User: The target is a NUDIX hydrolase from Trueperaceae: MSDEILFEGRVIRVAKRSGRWEVVFHAPAVCVLALRGERGREEVLLVEQLRPAVGQVTWELPAGLVDPGETPAAAARRELAEEVGLAGTLTQLAEVYSSPGFTDEKVTLFMATDLHTVARAGGDEGEEVAFAWRPLRETWARVAAGEVASSAPTLLGLTYALGRAGALAEPS

The starting nanobody, numbered sequentially along its chain, is: EVQLVESGGGLVQAGESLRLSCAASGSERPFLLMGWYRQPPGKQREGVAAISLRGFTIYAESVKGRFAISKANAKNTVYLQMNSLRPEDTAVYYCKVSRDFESYWGQGTQVTVSS

Modelled complex:
Amino acid sequence: MSDEILFEGRVIRVAKRSGRWEVVFHAPAVCVLALRGERGREEVLLVEQLRPAVGQVTWELPAGLVDPGETPAAAARRELAEEVGLAGTLTQLAEVYSSPGFTDEKVTLFMATDLHTVARAGGDEGEEVAFAWRPLRETWARVAAGEVASSAPTLLGLTYALGRAGALAEPS
Amino acid sequence: EVQLVESGGGLVQAGESLRLSCAASGSERPFLLMGWYRQPPGKQREGVAAISLRGFTIYAESVKGRFAISKANAKNTVYLQMNSLRPEDTAVYYCKVSRDFESYWGQGTQVTVSS
């Protein structure tokens, strides 16, 4: 297979592979399912942000890119601490391609438990991201019904959380 | 509470221009996203243009190059400049803003483009 690079940007590279397929190369990413609360009344940590690629505000699980030389677990820990100000025990739930029809982007989904607060590094002025704890069941229902724009890894994580309802304890 | 007041709609001939505005009141905090949707007669509501807090703009393909979205942060106001209007642009235009896991809609303003 040969790749002819058609575009090289800050975030993606685009190639024509073997003269035929348009392929987008993208760094690996992580996504964190952070849960708290009693069985039947769990809450999930969500991000509300503008996604320019789809032109909509989305509700998503916290996510970030894996830096060069960094493991997905290390990236998940870093993103949770920097963007949200949380730390906890990470368990890998899944590793998937986000859209293998045109990109090699791989997303690793982690569950975060035993949560506690840490010093937050993020929060730039003009930030286009908001975080909130939201009821798990309501969030899943709205995302699954298409009432709010979201991502496949987010729906996967919310569904994992529902299938494991009551298995997680809220950190005190 | 956030309230939206839309203005600038009306009847125009094809090829002419209109400028819509939408002023948000009830809060001084900026919105994550401000934008315009439209509902053509007998069709579903569709997105037209949006502008983010940092000024990124997004347009539907059908309006690229003809419409321009802008905002005045000090007034919490978003504008839609609609140039080279076509009969197909006839619709009720709605302002929408988003913040804090909430969305707010304007009442809509009619734009009619005659041939």
């Amino acid at each position: 297979m040969s790749d002819e690079i058609l575009f090289e940007g800050r975030v993606i590279r685009v190639a024509k592979r073997s003269g035929r397929w348009e392929v987008v190369f993208h760094a690996p990413a992580v996504c964190v399912l952070a849960l708290r609360g009693e069985r039947g009344r769990e809450e999930v940590l969500l991000v509300e942000q503008l996604r320019p690629a789809v032109g909509q505000v989305t509700w998503e699980l916290p996510a970030g890119l894996v830096d060069p030389g960094e493991t997905p677990a290390a990236a998940a820990r870093r993103e949770l601490a920097e963007e949200v100000g949380l730390a906890g025990t990470l368990t890998q739930l899944a590793e998937v391609y986000s859209s293998p029809g045109f990109t090699d982007e791989k997303v690793t989904l982690f569950m975060a438990t035993d949560l506690h607060t840490v010093a937050r590094a993020g929060g730039d002025e003009g930030e286009e991201v908001a975080f909130a704890w939201r009821p798990l069941r309501e969030t899943w229902a709205r995302v699954a019904a298409g009432e709010v724009a979201s991502s496949a890894p987010t729906l996967l994580g919310l569904t994992y959380a529902l299938g494991r309802a009551g298995a997680l304890a809220e950190p005190s | 509470e956030v309230q939206l007041v839309e203005s600038g709609g009306g009847l125009v001939q094809a090829g002419e221009s209109l400028r819509l505005s939408c002023a948000a009141s009830g809060s001084e905090r900026p919105f994550l996203l401000m934008g315009w949707y439209r509902q053509p007669p007998g069709k579903q509501r569709e997105g037209v243009a949006a502008i983010s807090l940092r000024g990124f703009t997004i347009y539907a393909e059908s309006v690229k190059g003809r419409f321009a979205i802008s905002k005045a942060n000090a007034k919490n106001t978003v504008y839609l400049q609609m140039n080279s209007l076509r009969p197909e642009d006839t619709a009720v235009y709605y302002c929408k803003v988003s913040r804090d896991f909430e969305s707010y809609w304007g009442q809509g303003t009619q734009v009619t483009v005659s041939s």

Reply: All structures and binding effects here are computed estimates, untested by experiment.

User: Rate the nanobody mutations Ser52Tyr and Glu102Leu together: do they help, hurt, or make no difference?

Reply: They are predicted to hurt. The binder's Ser52, in CDR2, rests against target Leu50 and hydrogen-bonds to target Glu128, while Glu102 in CDR3 only grazes target Glu48. The mutant cannot be placed reliably on the target. A bulky tyrosine may not fit where serine makes its hydrogen bond, but the two mutations are not tested separately.

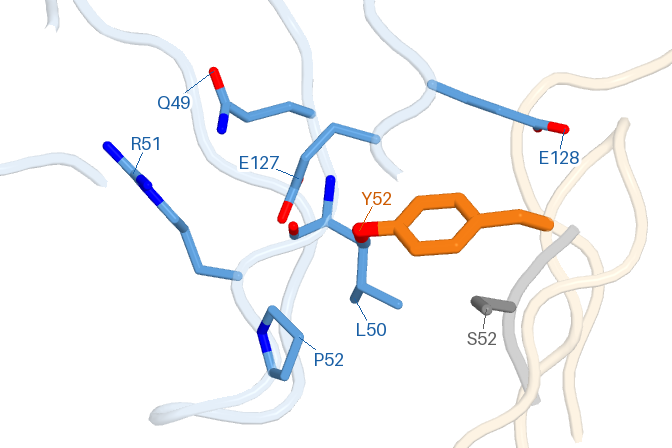
Ser52Tyr is shown with the old side chain gray, the new one orange, and target residues, including Leu50 and Glu128, blue. The close-ups each come from a single predicted structure, whose polar contacts are dashed; some don't hold up in repeat predictions, and the text doesn't count them.

User: Would you keep a design with Arg54Gly and Phe101Tyr, or drop it?

Reply: Drop it; predicted binding suffers. Arg54 in CDR2 lies against target Glu128 and makes a backbone hydrogen bond to it. Phe101 in CDR3 nestles among target Leu46, Val47, Glu48, Trp59, Phe131 and Ala132. No dependable arrangement emerges for the mutant. Glycine could loosen its loop, or tyrosine's hydroxyl could suit that largely hydrophobic patch poorly.

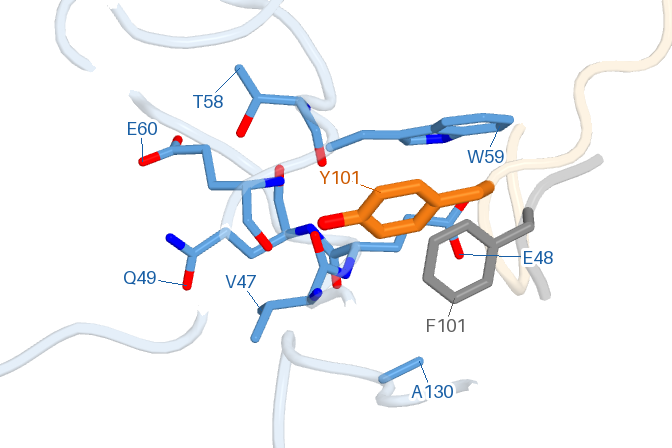
Phe101Tyr is overlaid on the earlier design's pose, near target Val47, Glu48 and Trp59.

User: Should Phe101Leu with Glu102Arg bind worse than the baseline?

Reply: Yes, it is expected to bind worse than the baseline, still the starting nanobody. The new contacts are uncertain. Leucine would probably cover less of the patch around target Trp59 than the binder's phenylalanine ring does, though the charge reversal beside it in CDR3 may also matter.

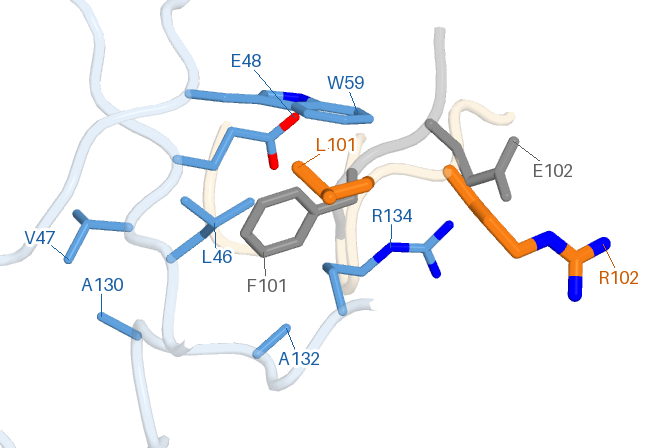
Phe101Leu and Glu102Arg appear with target Leu46, Glu48, Trp59 and Arg134.

User: How does Ser98Thr rate: helpful, harmful, or neutral?

Reply: Helpful, by prediction. Ser98 in CDR3 hardly reaches target Val57, whereas threonine settles against it. The extra methyl group plausibly fills a small gap beside this hydrophobic strand residue while preserving the hydroxyl. Ser98Thr joins the baseline.

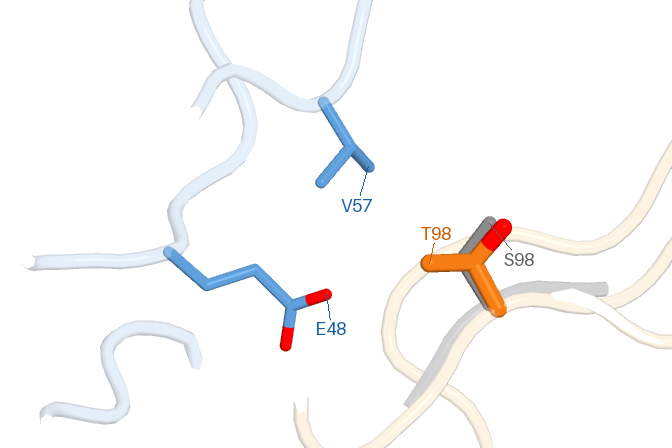
Ser98Thr is shown beside target Glu48 and Val57.

User: Would you keep or drop Thr98Tyr at that same position?

Reply: Drop it; modeled binding weakens. The binder's Thr98 sits against target Val57, but with tyrosine the model finds no convincing placement. The likely reading is that this spot has room for a methyl group and too little for an aromatic ring.

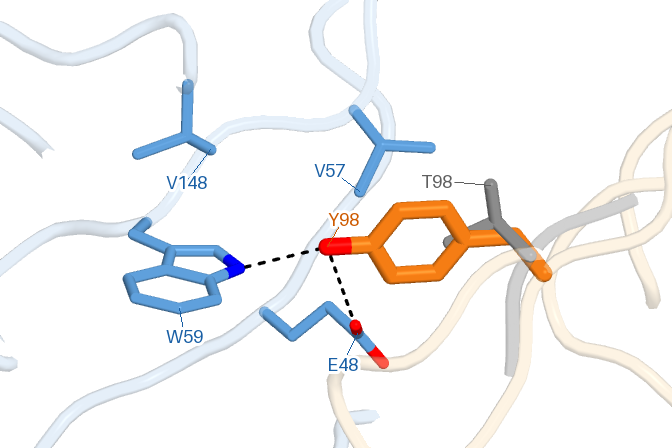
Thr98Tyr appears with target Glu48, Val57, Trp59 and Val148.

User: Is Leu32Lys likely to bind worse than the baseline?

Reply: Yes, the prediction is worse. Leu32 in CDR1 touches target Glu48, Gln49, Val57 and Glu128. Lysine might seem a natural partner for the glutamates, yet the mutant has no well-defined complex. Glutamate also has a nonpolar stretch of side chain, and leucine may suit that surface better than a flexible, charged residue does.

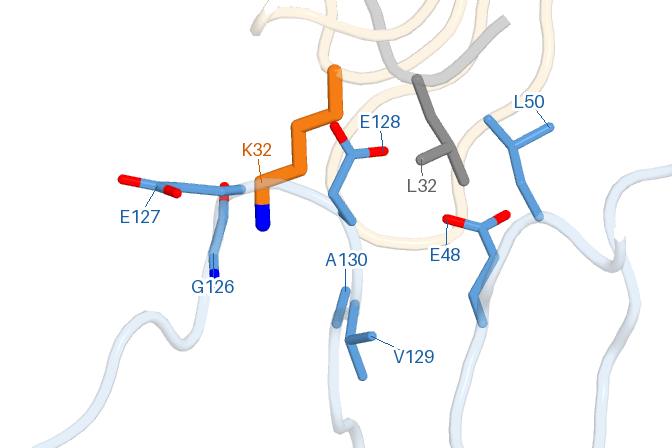
Leu32Lys is shown near target Glu48, Glu127, Glu128 and Val129.

User: Does Glu28Asp help, hurt, or leave things unchanged?

Reply: Predicted binding is about the same. This CDR1 position makes no lasting contact with the target as either glutamate or aspartate, so shortening it presumably disturbs little. The baseline keeps Glu28.

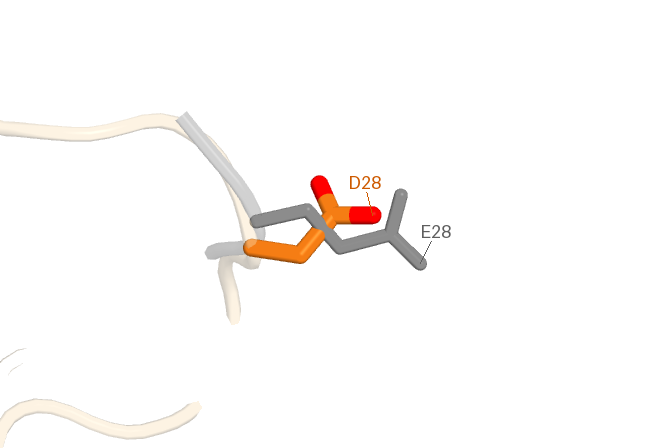
Glu28Asp is shown with no target residue close enough to draw.

User: Is Leu32Asn one to keep or drop?

Reply: Drop it; computed binding falls sharply. Asparagine is close to leucine in size but polar, and its position against the target is unresolved. Together with the lysine result, this suggests that the binder's Leu32 supplies useful nonpolar contact between target Glu48 and Glu128.

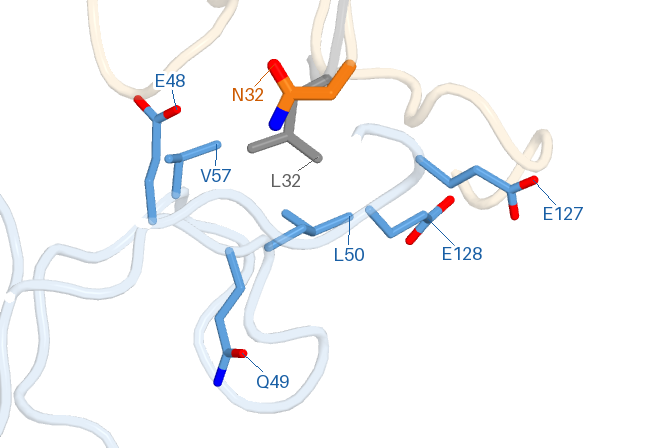
Leu32Asn is laid onto the earlier design's pose, beside target Glu48, Gln49, Val57 and Glu128.

User: Should Phe101Gln bind less well than the baseline?

Reply: Yes, it is predicted to. In the baseline, the binder's Phe101 touches the patch around target Leu46, Trp59 and Phe131, extending to Ala130 and Arg134, and forms a backbone hydrogen bond with target Glu48. The glutamine design yields no trustworthy complex. Glutamine could in principle make the same backbone bond, so the loss probably reflects the missing broad, hydrophobic ring.

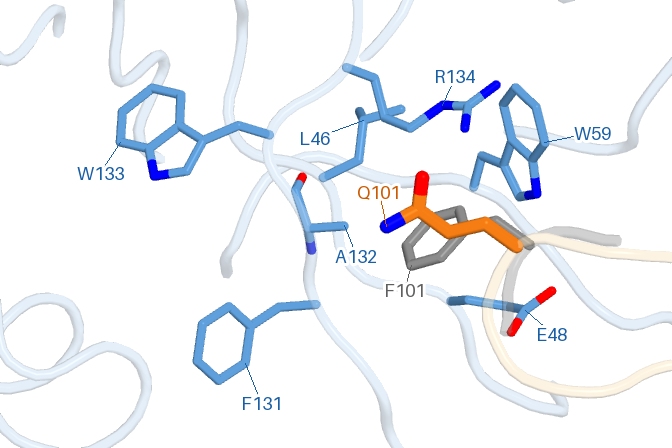
Phe101Gln is superimposed on the earlier design's pose, among target Leu46, Trp59, Phe131 and Arg134.

User: Rate Thr98Ser with Ser103Glu: helps, hurts, or neutral?

Reply: It hurts in the model. In CDR3, Ser98 still meets target Val57, and position 103 has no stable target contact before or after. The losses appear in CDR2, where Leu53 stops touching target Glu128 and Arg54 loses its backbone hydrogen bond to it. The local contacts don't explain this or single out either mutation.

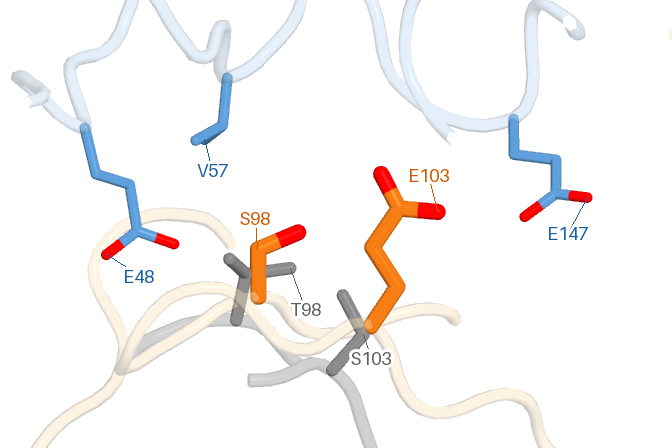
Thr98Ser and Ser103Glu appear with target Glu48, Val57 and Glu147.

User: Would you keep Phe56Trp with Asp100Tyr?

Reply: No, drop it; binding is predicted to be far weaker. Phe56 in CDR2 leans on target Pro52, and Asp100 in CDR3 makes a backbone hydrogen bond to target Glu48. Both replacements are larger and could crowd the interface, but without a reliable mutant structure neither can take the blame.

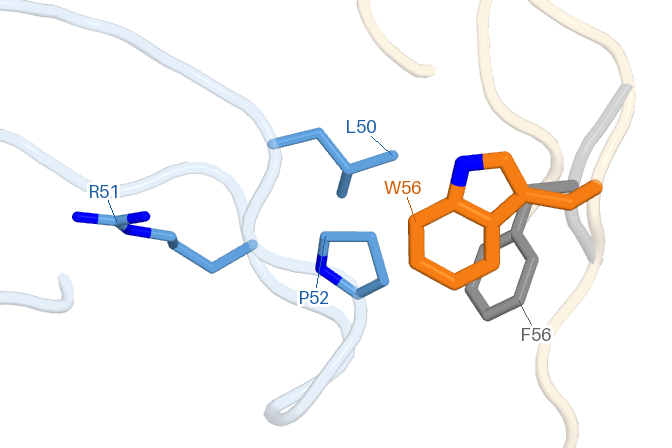
Phe56Trp is overlaid on the earlier design's pose, next to target Leu50, Arg51 and Pro52.

User: Should a design combining Leu33Val, Arg54Lys and Ile58Thr bind worse than the baseline?

Reply: No, it is expected to bind better. Val33 in CDR1 retains the contacts with target Leu50 and Val57, and Lys54 in CDR2 retains those with target Glu128. The binder's Thr58 touches target Leu50 as well as Gly55.

Nearby, binder Ala50 reaches target Leu50, and binder Leu53 trades its packing against target Glu128 for a backbone hydrogen bond. Binder Leu32 leaves target Gln49 and Val57 and gains Val129. Smaller side chains may let the surfaces settle together differently, though no single mutation can be credited. All three enter the baseline.

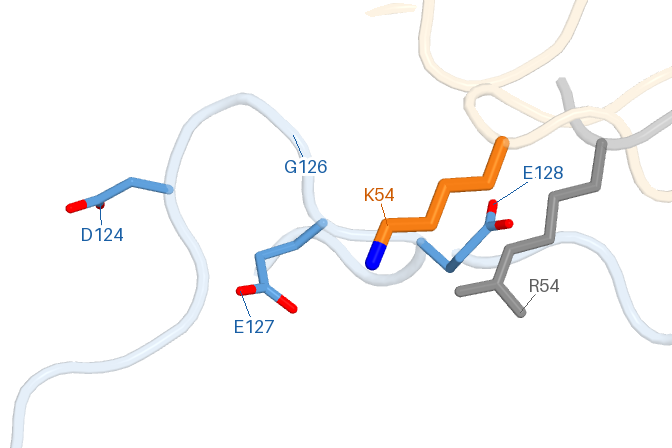
Arg54Lys is shown beside target Asp124, Gly126, Glu127 and Glu128.

User: How do Phe56Lys, Thr58Phe and Thr98Ser rate together?

Reply: Roughly neutral, as computed. Binder position 56 gives up target Pro52 and only brushes Leu50. Binder Phe58 keeps target Gly55 but loses Leu50, and binder Ser98 only skims target Glu48 and Val57, which threonine contacts more fully. These thinner contacts don't explain the unchanged outcome. The baseline stays as it is.

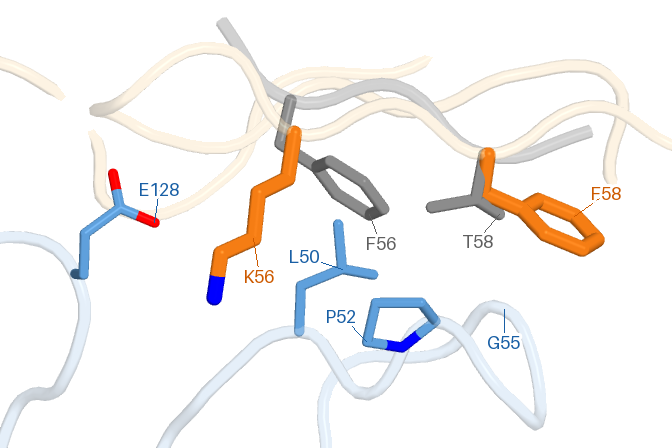
Thr58Phe and Phe56Lys appear with target Leu50, Pro52, Gly55 and Glu128.

User: Keep or drop the combination of Leu32Ile, Phe56Thr and Thr58Ile?

Reply: Drop it; predicted binding declines. The binder's Ile32 holds target Glu48 but loses Glu128 and Val129, and its Thr56 scarcely reaches target Pro52. Binder Ile58 swaps target Leu50 for Pro52, while binder Leu53 loses its backbone hydrogen bond to target Glu128. A looser hold on that acidic loop is a plausible cause, though the mutations' shares are unknown.

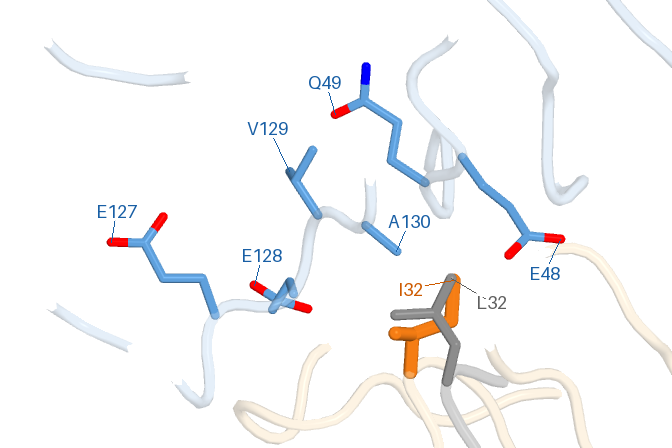
Leu32Ile is shown near target Glu48, Glu128 and Val129.

User: Would Leu53Phe with Phe56Met bind worse than the baseline?

Reply: No, the model has it binding better. In CDR2, Phe53 lies against target Glu127, where leucine meets Gly126, and the backbone hydrogen bond to target Glu128 persists. The binder's Met56 keeps target Pro52 and adds Leu50. Flexible methionine may follow this hydrophobic surface more closely, while the new ring may cover the loop better. Both mutations carry forward as a pair.

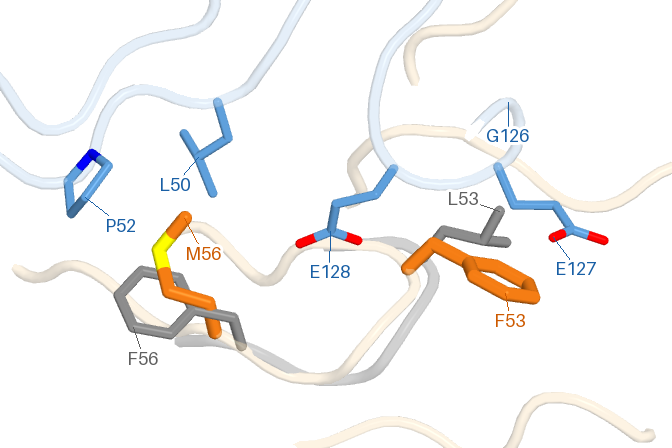
Leu53Phe and Phe56Met appear with target Leu50, Pro52, Glu127 and Glu128.

User: Rate Ser52Val: helps, hurts, or neutral?

Reply: It hurts predicted binding severely. The binder's Ser52 touches target Leu50 and hydrogen-bonds to target Glu128, while the valine design has no credible docked position. Valine removes the hydroxyl and adds a branch. Lost bonding, crowding or both could be responsible, which also fits the earlier design containing Ser52Tyr.

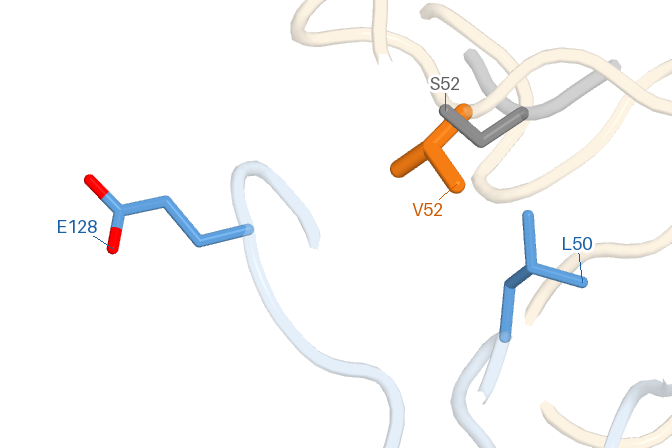
Ser52Val is shown with target Leu50 and Glu128.

User: Which design comes out best overall?

Reply: The one carrying Leu33Val, Leu53Phe, Arg54Lys, Phe56Met, Ile58Thr and Ser98Thr. It is predicted to bind far better than the starting nanobody, with a confidently modeled interface.

Its sequence is: EVQLVESGGGLVQAGESLRLSCAASGSERPFLVMGWYRQPPGKQREGVAAISFKGMTTYAESVKGRFAISKANAKNTVYLQMNSLRPEDTAVYYCKVTRDFESYWGQGTQVTVSS

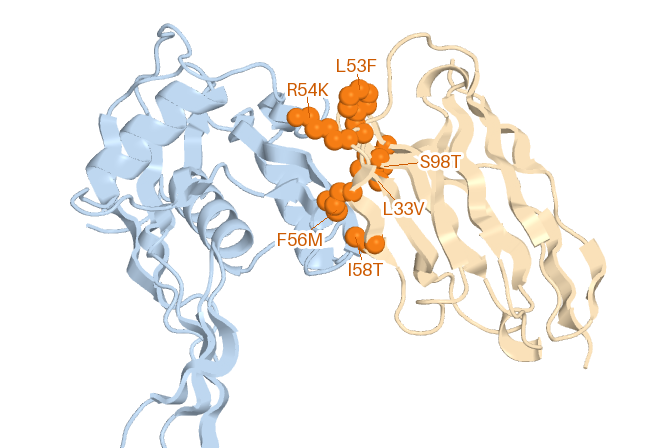
The whole final complex shows the target in pale blue and the binder in pale orange, with side chains that differ from the start as orange spheres.

User: What does this target want from a binder?

Reply: The predictions favor contact with three areas. The first is the strand patch around target Leu46, Trp59 and Phe131, which suits phenylalanine at binder position 101, with a backbone hydrogen bond to target Glu48.

The second is the target's acidic loop. It favors a small hydrogen-bonding serine at binder position 52 and a nonpolar leucine at 32. Binder Phe53 and Lys54 add backbone hydrogen bonds to target Glu128, and that lysine forms a salt bridge with target Glu125.

The third is the surface of target Leu50, Pro52 and Val57, covered by the binder's modestly sized Val33, Ala50 and Thr58 and its flexible Met56, though the mutations there are supported only in combination. Threonine is also favored at binder position 98, although it is not among the final design's main contacts.

The predictions argue against lysine or asparagine at binder position 32, valine at 52, tyrosine at 98 and glutamine at 101. Every design that replaces the binder's Leu32, Ser52 or Phe101 is expected to bind worse, so those are the side chains to preserve.